# Editing an antibody against a bacterial GNAT family N-acetyltransferase

The starting design is an antibody Fv that rests both of its chains against a bacterial GNAT family N-acetyltransferase. Every structure and outcome here comes from computation, not measurement.

Target sequence: MEIAYSFDRIPTAQQIIELYNAAGLPRPTHDEKRIQQMYENSNLVVTAWVGEQLVGVSRCITDWVWSCYLADLAVSPDHKTTGIGKRLIELTKEKVGEQTMILLLSVPTAMEYYPKVGFSKENRSFIIHREK

Starting design: VH: QVQLVQSGAEVKKPGASVKVSCKAFGYTFTSHSIHWVRQAPGQGLEWVGWIIPNSGMTRYAQKFQGRVTMTRDTSISTAYMELSRLRSDDTAVYYCARTGDEVYEGLDSWGQGTMVTVSS VL: DIQMTQSPSSVSASVGDRVTIACQASQYIGSFLNWYQQRPGKAPQLLIYKASNLQSGVPSRFSGSGSGTDFTLTINSLQPEDFATYYCQQSLITTRTFGGGTKLEIK

The two are predicted to dock like this:
Amino acid sequence: MEIAYSFDRIPTAQQIIELYNAAGLPRPTHDEKRIQQMYENSNLVVTAWVGEQLVGVSRCITDWVWSCYLADLAVSPDHKTTGIGKRLIELTKEKVGEQTMILLLSVPTAMEYYPKVGFSKENRSFIIHREK
Amino acid sequence: QVQLVQSGAEVKKPGASVKVSCKAFGYTFTSHSIHWVRQAPGQGLEWVGWIIPNSGMTRYAQKFQGRVTMTRDTSISTAYMELSRLRSDDTAVYYCARTGDEVYEGLDSWGQGTMVTVSS
Amino acid sequence: DIQMTQSPSSVSASVGDRVTIACQASQYIGSFLNWYQQRPGKAPQLLIYKASNLQSGVPSRFSGSGSGTDFTLTINSLQPEDFATYYCQQSLITTRTFGGGTKLEIK
Repeated sequence: MEIAYSFDRIPTAQQIIELYNAAGLPRPTHDEKRIQQMYENSNLVVTAWVGEQLVGVSRCITDWVWSCYLADLAVSPDHKTTGIGKRLIELTKEKVGEQTMILLLSVPTAMEYYPKVGFSKENRSFIIHREK
Repeated sequence: QVQLVQSGAEVKKPGASVKVSCKAFGYTFTSHSIHWVRQAPGQGLEWVGWIIPNSGMTRYAQKFQGRVTMTRDTSISTAYMELSRLRSDDTAVYYCARTGDEVYEGLDSWGQGTMVTVSS
Repeated sequence: DIQMTQSPSSVSASVGDRVTIACQASQYIGSFLNWYQQRPGKAPQLLIYKASNLQSGVPSRFSGSGSGTDFTLTINSLQPEDFATYYCQQSLITTRTFGGGTKLEIK
């Protein structure tokens, strides 16, 4: 099946929740309004579709000229071997340009994935954890 | 094939509101964003905003923030733009347009335009 | 917001001429620039997307080039139907912006 990518076909909160749960991405998927606000307040979202089914997403916050935080990357487990994750990253990189770094925090199960798609491990990060 | 058909011309007084419709044919309405672009007589193109029919998400140009509302009804494949507190300098042709099938976001199909005339 | 500056604002040329229209962005936009043609009394039509890709059905005499902040639309061997106004538009950020337009008049 052909996979369609888009910069402006934004999923519904329910489509996002279904993908995140299937992919095992630990986001607050029981809070639909919070998921919706995460997307409304992101300024770069790249989506992958098979027909009307959302099969991948890259959600970013960026200033377009220096920094891009890749907050969520999710790919349907049914399509993990089709290169969707790599393509989403490539499109994100193309969109933000060569002047912009892409920074992410990996879930533990993806620590070996990101080097394979062009990320360098970064050990200068500091975090104040969410309390809720 | 792909076609966007807009509502007819409107004549309004200052202070009124106008709601322009844009009906989509020949494609999956929820798979493409709808942009609204206006053109005052003898002037260039001015982006008003967009709506994502799938999610209902909107973004507006700063100039129109607080006066424009974009909505859609996915059951009839129709997008709407409502502009309130009209002024004479809102006189323009208002176009709807959709993004194309490619990821790179060109506006590949345009409505015929709706003339909105604001005069006292 | 990203400002788009087109030059010239108008140009007169003869059938068969080569015409070049420039568009400059106020900041880096990569290749996220589109070109539109608007004939008198008609809606705009997409000519070029992502700086250099011809839209389906557009004659090969049209071409686009550039990246970053500086972009060019070229019409080789100008035809009578090319009498129109041409607009560039950035599509990098959500708040799209158009250039001021370039009116092409046939001598």

Residues are numbered sequentially along each chain. The heavy-chain loops gather around the target loop from Phe7 to Ile10, with several side chains converging on its Asp8. The light-chain loops cover target Trp64 and the end of a helix carrying Glu94 and Lys95.

## Step 1: heavy-chain T30I

Heavy-chain Thr30, in CDR-H1, only grazes target Arg9 and Glu52. What does isoleucine do here?

Prediction: The variant draws about level with the starting design, which remains the current lead. Isoleucine rests against target Glu52, but a hydrophobic group probably gains little beside a charged one.

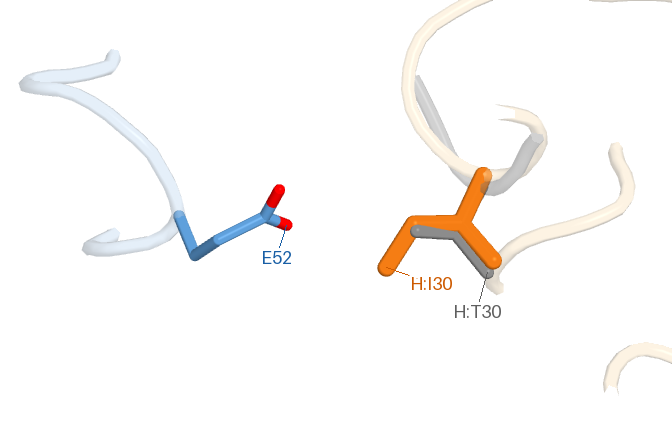
Heavy-chain T30I beside target Glu52, with the old side chain gray, the new one orange and the target blue. In every panel, a dashed line is a polar contact in that particular model; the text counts only contacts that most of the models share.

## Step 2: heavy-chain S55F

Heavy-chain Ser55, in CDR-H2, brushes target Ile10, Pro11 and Thr12. How does phenylalanine fare?

Prediction: It comes out far behind and is dropped. The antibody can no longer be placed reliably, perhaps because the ring needs more room than this target loop leaves.

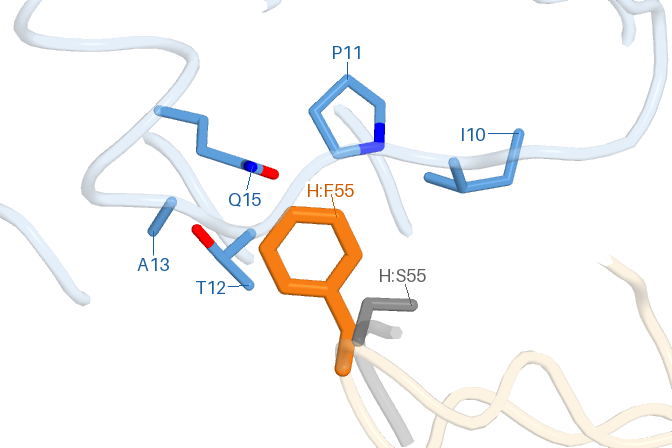
Heavy-chain S55F, laid onto the earlier design's pose, near target Ile10, Pro11 and Thr12.

## Step 3: heavy-chain E105Y, light-chain L92D and I93Y

Heavy-chain Glu105, in CDR-H3, forms a salt bridge with target Lys95 and touches Phe7 and the like-charged Asp8. In CDR-L3, light-chain Leu92 and Ile93 lean on target Trp64, with the leucine also contacting target Lys95. What follows from tyrosine, aspartate and tyrosine, respectively?

Prediction: The effect is strongly negative, and the current lead stands. No dependable pose emerges. Added bulk or a charge beside target Trp64 could be responsible, but the edits cannot be separated.

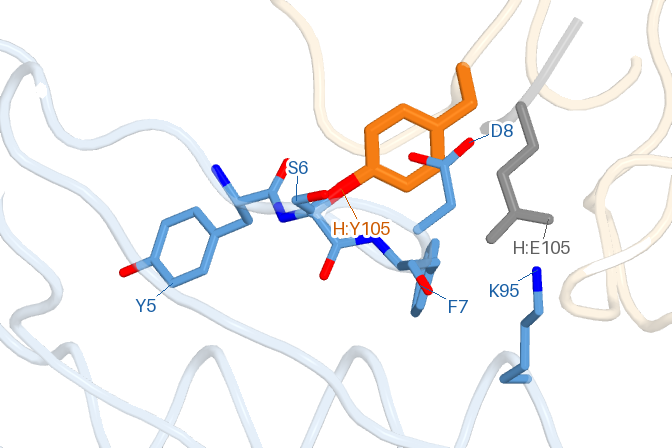
Heavy-chain E105Y with target Phe7, Asp8 and Lys95.

## Step 4: light-chain F32W

Light-chain Phe32, in CDR-L1, lies against target Phe7, Glu94 and Lys95. What changes with tryptophan?

Prediction: F32W comes out ahead and becomes the current lead. Tryptophan keeps those contacts and adds hydrogen bonding to the backbone of target Glu94 and Lys95. Its ring NH, which phenylalanine lacks, probably suits the free carbonyls typical of a helix end.

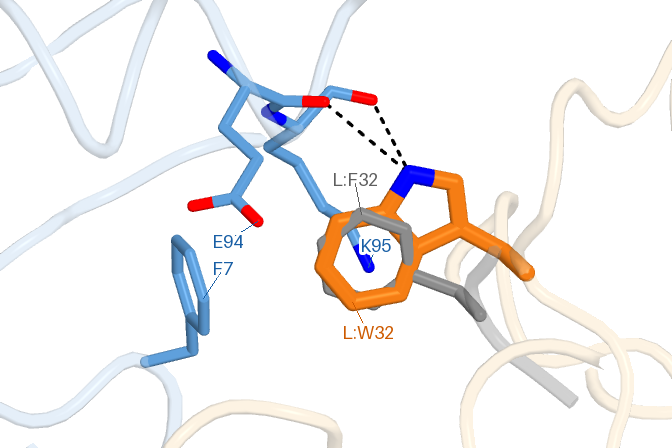
Light-chain F32W with target Phe7, Glu94 and Lys95.

## Step 5: heavy-chain E105Y

Heavy-chain Glu105 still touches target Phe7 and pairs with Lys95, close to Asp8. What does tyrosine do on its own?

Prediction: The variant falls behind, so glutamate stays. Tyrosine contacts target Phe7 and Asp8 without the salt bridge, while heavy-chain Thr30 gains a hydrogen bond to target Glu52. The large ring may fit awkwardly against the target loop.

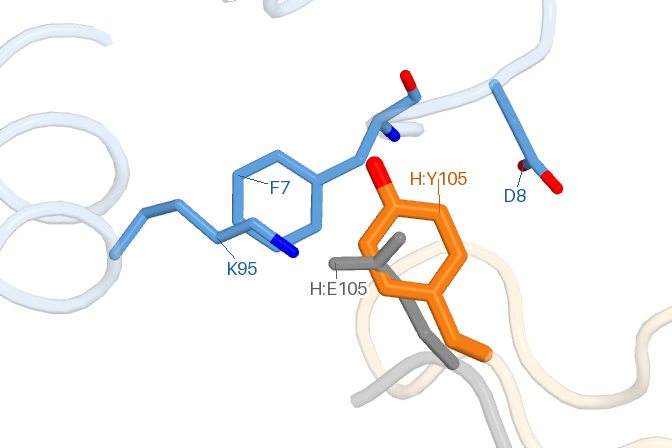
Heavy-chain E105Y among target Phe7, Asp8 and Lys95.

## Step 6: heavy-chain S31D and I52S, light-chain I93T

Heavy-chain Ser31 touches target Arg9, heavy-chain Ile52 lies along target Asp8 to Ile10, and light-chain Ile93 meets target Trp64. What if they become aspartate, serine and threonine?

Prediction: The effect is large and positive, and all three edits enter the current lead. Heavy-chain Asp31 forms a salt bridge with target Arg9. Heavy-chain Ser52 and Ser55 hydrogen-bond to the backbone of target Ile10, and heavy-chain Trp50 settles against target Asp8 and Ile10. Light-chain Thr93 still touches target Trp64. Charge pairing and a closer fit probably help, though no edit can be credited alone.

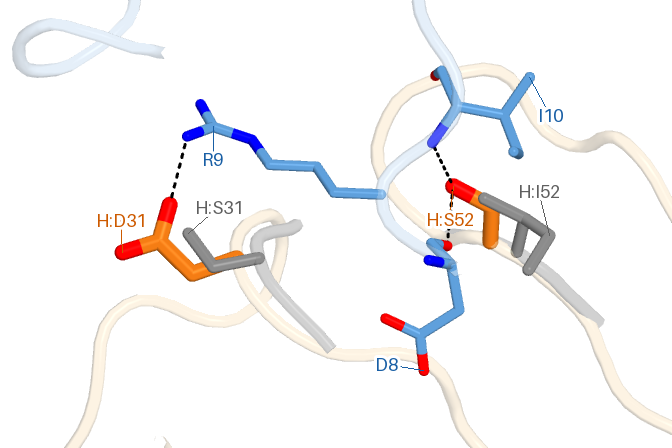
Heavy-chain I52S and S31D with target Asp8, Arg9 and Ile10.

## Step 7: heavy-chain S33T and S52M, light-chain Y28L

Heavy-chain Ser33 hydrogen-bonds to target Asp8, and heavy-chain Ser52 to the backbone of target Ile10. Light-chain Tyr28 rests on target Gln99. How do threonine, methionine and leucine compare?

Prediction: They finish far behind and are discarded. The complex has no trustworthy pose. Enlarging the serines may crowd the target loop, although the light-chain edit could also contribute.

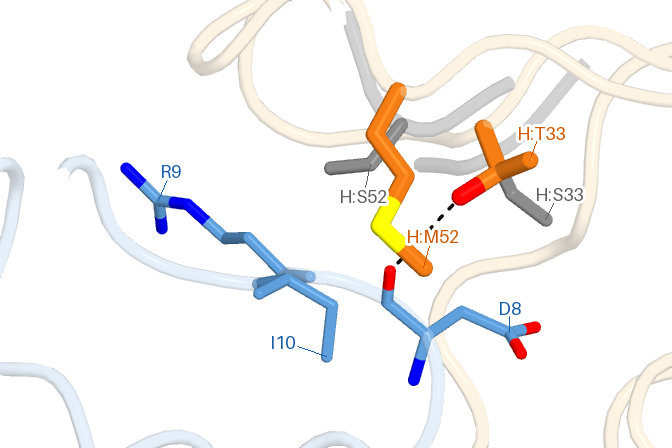
Heavy-chain S52M and S33T with target Asp8, Arg9 and Ile10.

## Step 8: heavy-chain S33G and D101P

Heavy-chain Ser33 hydrogen-bonds to target Asp8, while heavy-chain Asp101 makes no lasting target contact. What happens with glycine and proline?

Prediction: The pair comes out ahead and joins the current lead. Heavy-chain Gly33 bonds to target Asp8 through its backbone. Heavy-chain Asn54 and Ser55 gain packing against target Arg9 and Ile10, though heavy-chain Asp31 nears the like-charged target Glu52 and light-chain Leu92 loses packing with target Lys95. Glycine may let the target loop nestle closer, or proline may stiffen CDR-H3.

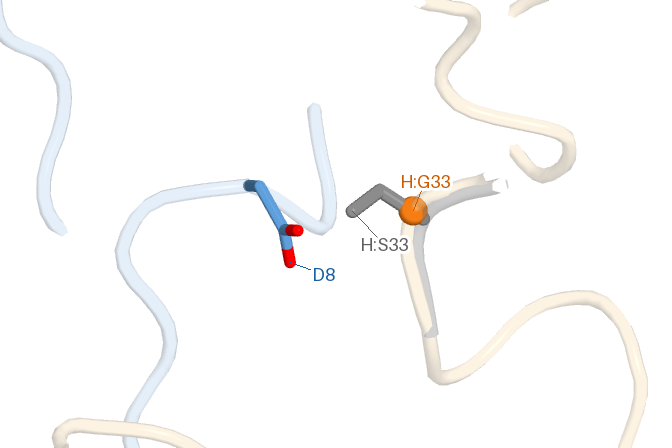
Heavy-chain S33G beside target Asp8.

## Step 9: heavy-chain V103I and E105T

Heavy-chain Val103 sits among target Tyr5, Phe7 and Leu91, and heavy-chain Glu105 pairs with target Lys95. What do isoleucine and threonine change?

Prediction: The effect is roughly neutral, and neither edit is kept. Isoleucine meets the same hydrophobic patch. Threonine still touches target Phe7 but sheds both the salt bridge and the repulsion from target Asp8, which may cancel out.

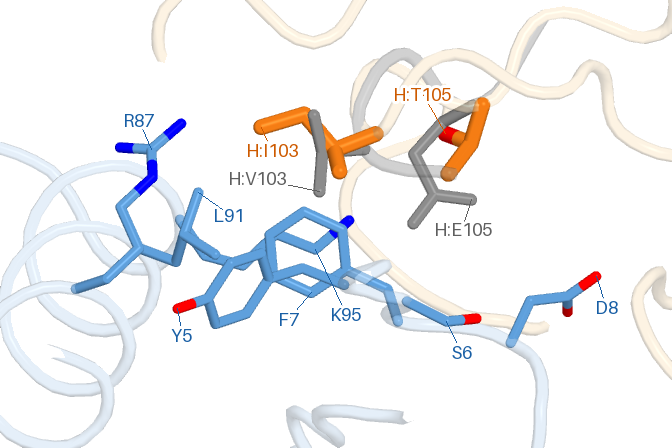
Heavy-chain V103I and E105T with target Tyr5, Phe7, Asp8, Leu91 and Lys95.

## Step 10: heavy-chain G33P and V103P, light-chain Y28F

Heavy-chain Gly33 bonds to target Asp8, heavy-chain Val103 occupies the hydrophobic patch, and light-chain Tyr28 touches target Gln99. Where do two prolines and a phenylalanine leave the design?

Prediction: It lands far behind the current lead. Heavy-chain Pro33, lacking a backbone NH, loses its bond to target Asp8, as does heavy-chain Ser52. Heavy-chain Pro103 misses target Tyr5. These losses apparently outweigh light-chain Phe28 reaching target Val65 and a salt bridge from light-chain Arg96 to target Asp8.

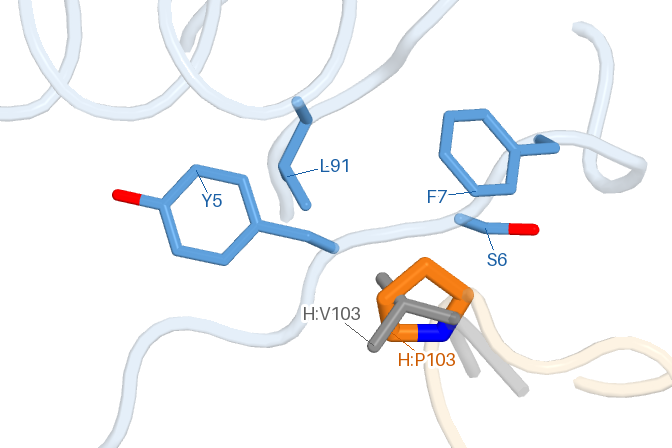
Heavy-chain V103P with target Tyr5, Phe7 and Leu91.

## Step 11: heavy-chain N54I and M57F, light-chain L92V

Heavy-chain Asn54 hydrogen-bonds to target Gln15 and the Ile10 backbone, and heavy-chain Met57 touches target Ile10, Tyr39 and Glu40. Light-chain Leu92 meets target Trp64 and bonds through its backbone to target Lys95. What about isoleucine, phenylalanine and valine?

Prediction: The effect is negative, leaving the current lead in place. Isoleucine touches target Arg9, Trp49 and Glu52, phenylalanine keeps methionine's partners, and valine retains only target Trp64. Hydrogen bonding to target Asp8 shifts from heavy-chain Gly33 and Ser52 to heavy-chain His35 and Trp50. The lost polar contacts are a plausible cause.

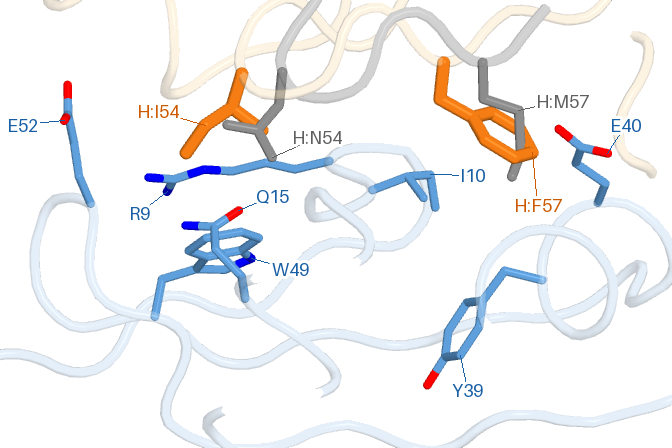
Heavy-chain N54I and M57F with target Arg9, Ile10, Gln15, Tyr39 and Glu40.

## Step 12: heavy-chain M57L

Heavy-chain Met57 spans target Ile10, Tyr39 and Glu40. How does leucine compare?

Prediction: The two come out about even, and methionine stays. Leucine keeps target Ile10 and Glu40 but not Tyr39, suggesting that contact adds little.

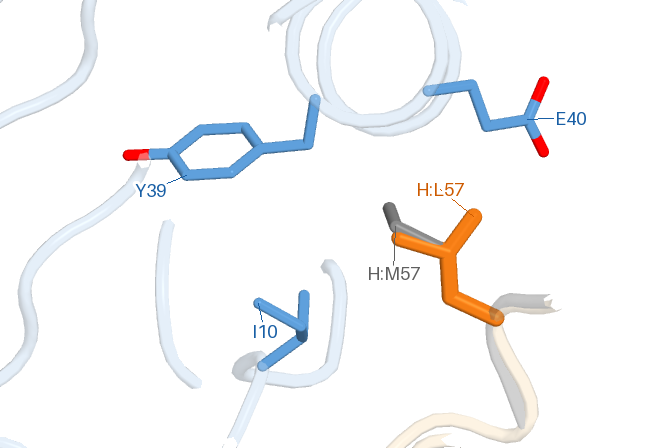
Heavy-chain M57L with target Ile10, Tyr39 and Glu40.

## Step 13: heavy-chain S55G

Heavy-chain Ser55 now hydrogen-bonds to the backbone of target Ile10 and touches Thr12. What does glycine do?

Prediction: It comes out behind and is set aside. Glycine makes no sustained contact, and heavy-chain Ser52 loses its bonds to the target backbone, although heavy-chain Pro53 gains contact with target Asp8 and Arg9. The serine probably helps align CDR-H2 with the target loop.

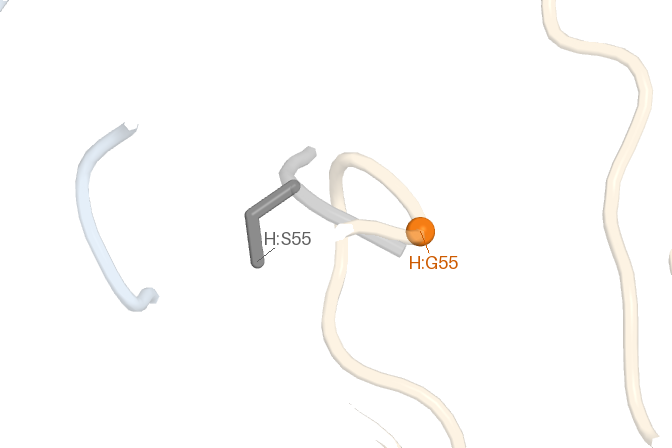
Heavy-chain S55G, with the old binder laid onto the new pose.

## Step 14: heavy-chain T30Q

Heavy-chain Thr30 skims target Arg9 and Glu52. What comes of glutamine?

Prediction: Little changes, and the current lead holds. Glutamine only brushes target Arg9, so this position seems peripheral.

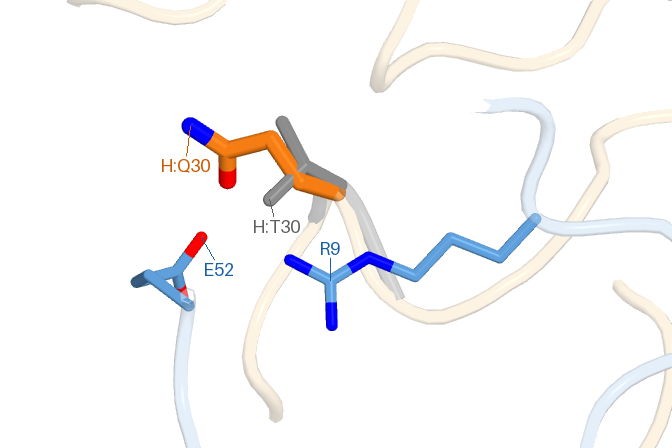
Heavy-chain T30Q near target Arg9 and Glu52.

## The resulting design

The best design, from step 8, comes out far ahead of the start in the prediction, with a confidently modelled interface. It carries heavy-chain S31D, S33G, I52S and D101P, plus light-chain F32W and I93T.

Final design: VH: QVQLVQSGAEVKKPGASVKVSCKAFGYTFTDHGIHWVRQAPGQGLEWVGWISPNSGMTRYAQKFQGRVTMTRDTSISTAYMELSRLRSDDTAVYYCARTGPEVYEGLDSWGQGTMVTVSS VL: DIQMTQSPSSVSASVGDRVTIACQASQYIGSWLNWYQQRPGKAPQLLIYKASNLQSGVPSRFSGSGSGTDFTLTINSLQPEDFATYYCQQSLTTTRTFGGGTKLEIK

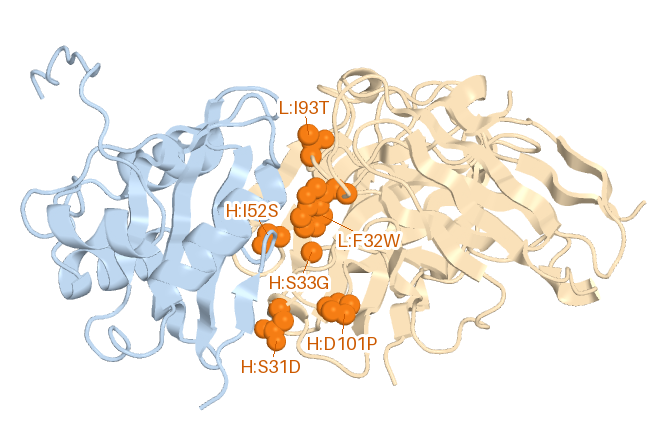
The final complex, with the target pale blue, the binder pale orange and side chains that differ from the start as orange spheres.

## What this target wants

Along target Asp8 to Ile10, the predictions favor small or polar residues that hydrogen-bond at close range: heavy-chain Gly33, Ser52, Asn54 and Ser55, with heavy-chain Asp31 facing target Arg9. At target Glu94 and Lys95, they favor an aromatic hydrogen-bond donor, light-chain Trp32, the only gain traced to a single edit.

Medium-sized hydrophobic residues suit heavy-chain positions 57 and 103, while heavy-chain position 30 appears indifferent. The predictions argue against phenylalanine or glycine at heavy-chain 55 and tyrosine at heavy-chain 105. Less certainly, because the edits came in groups, they disfavor bulk at heavy-chain 33 and 52, proline at heavy-chain 33 and 103, and a hydrophobic replacement for heavy-chain Asn54.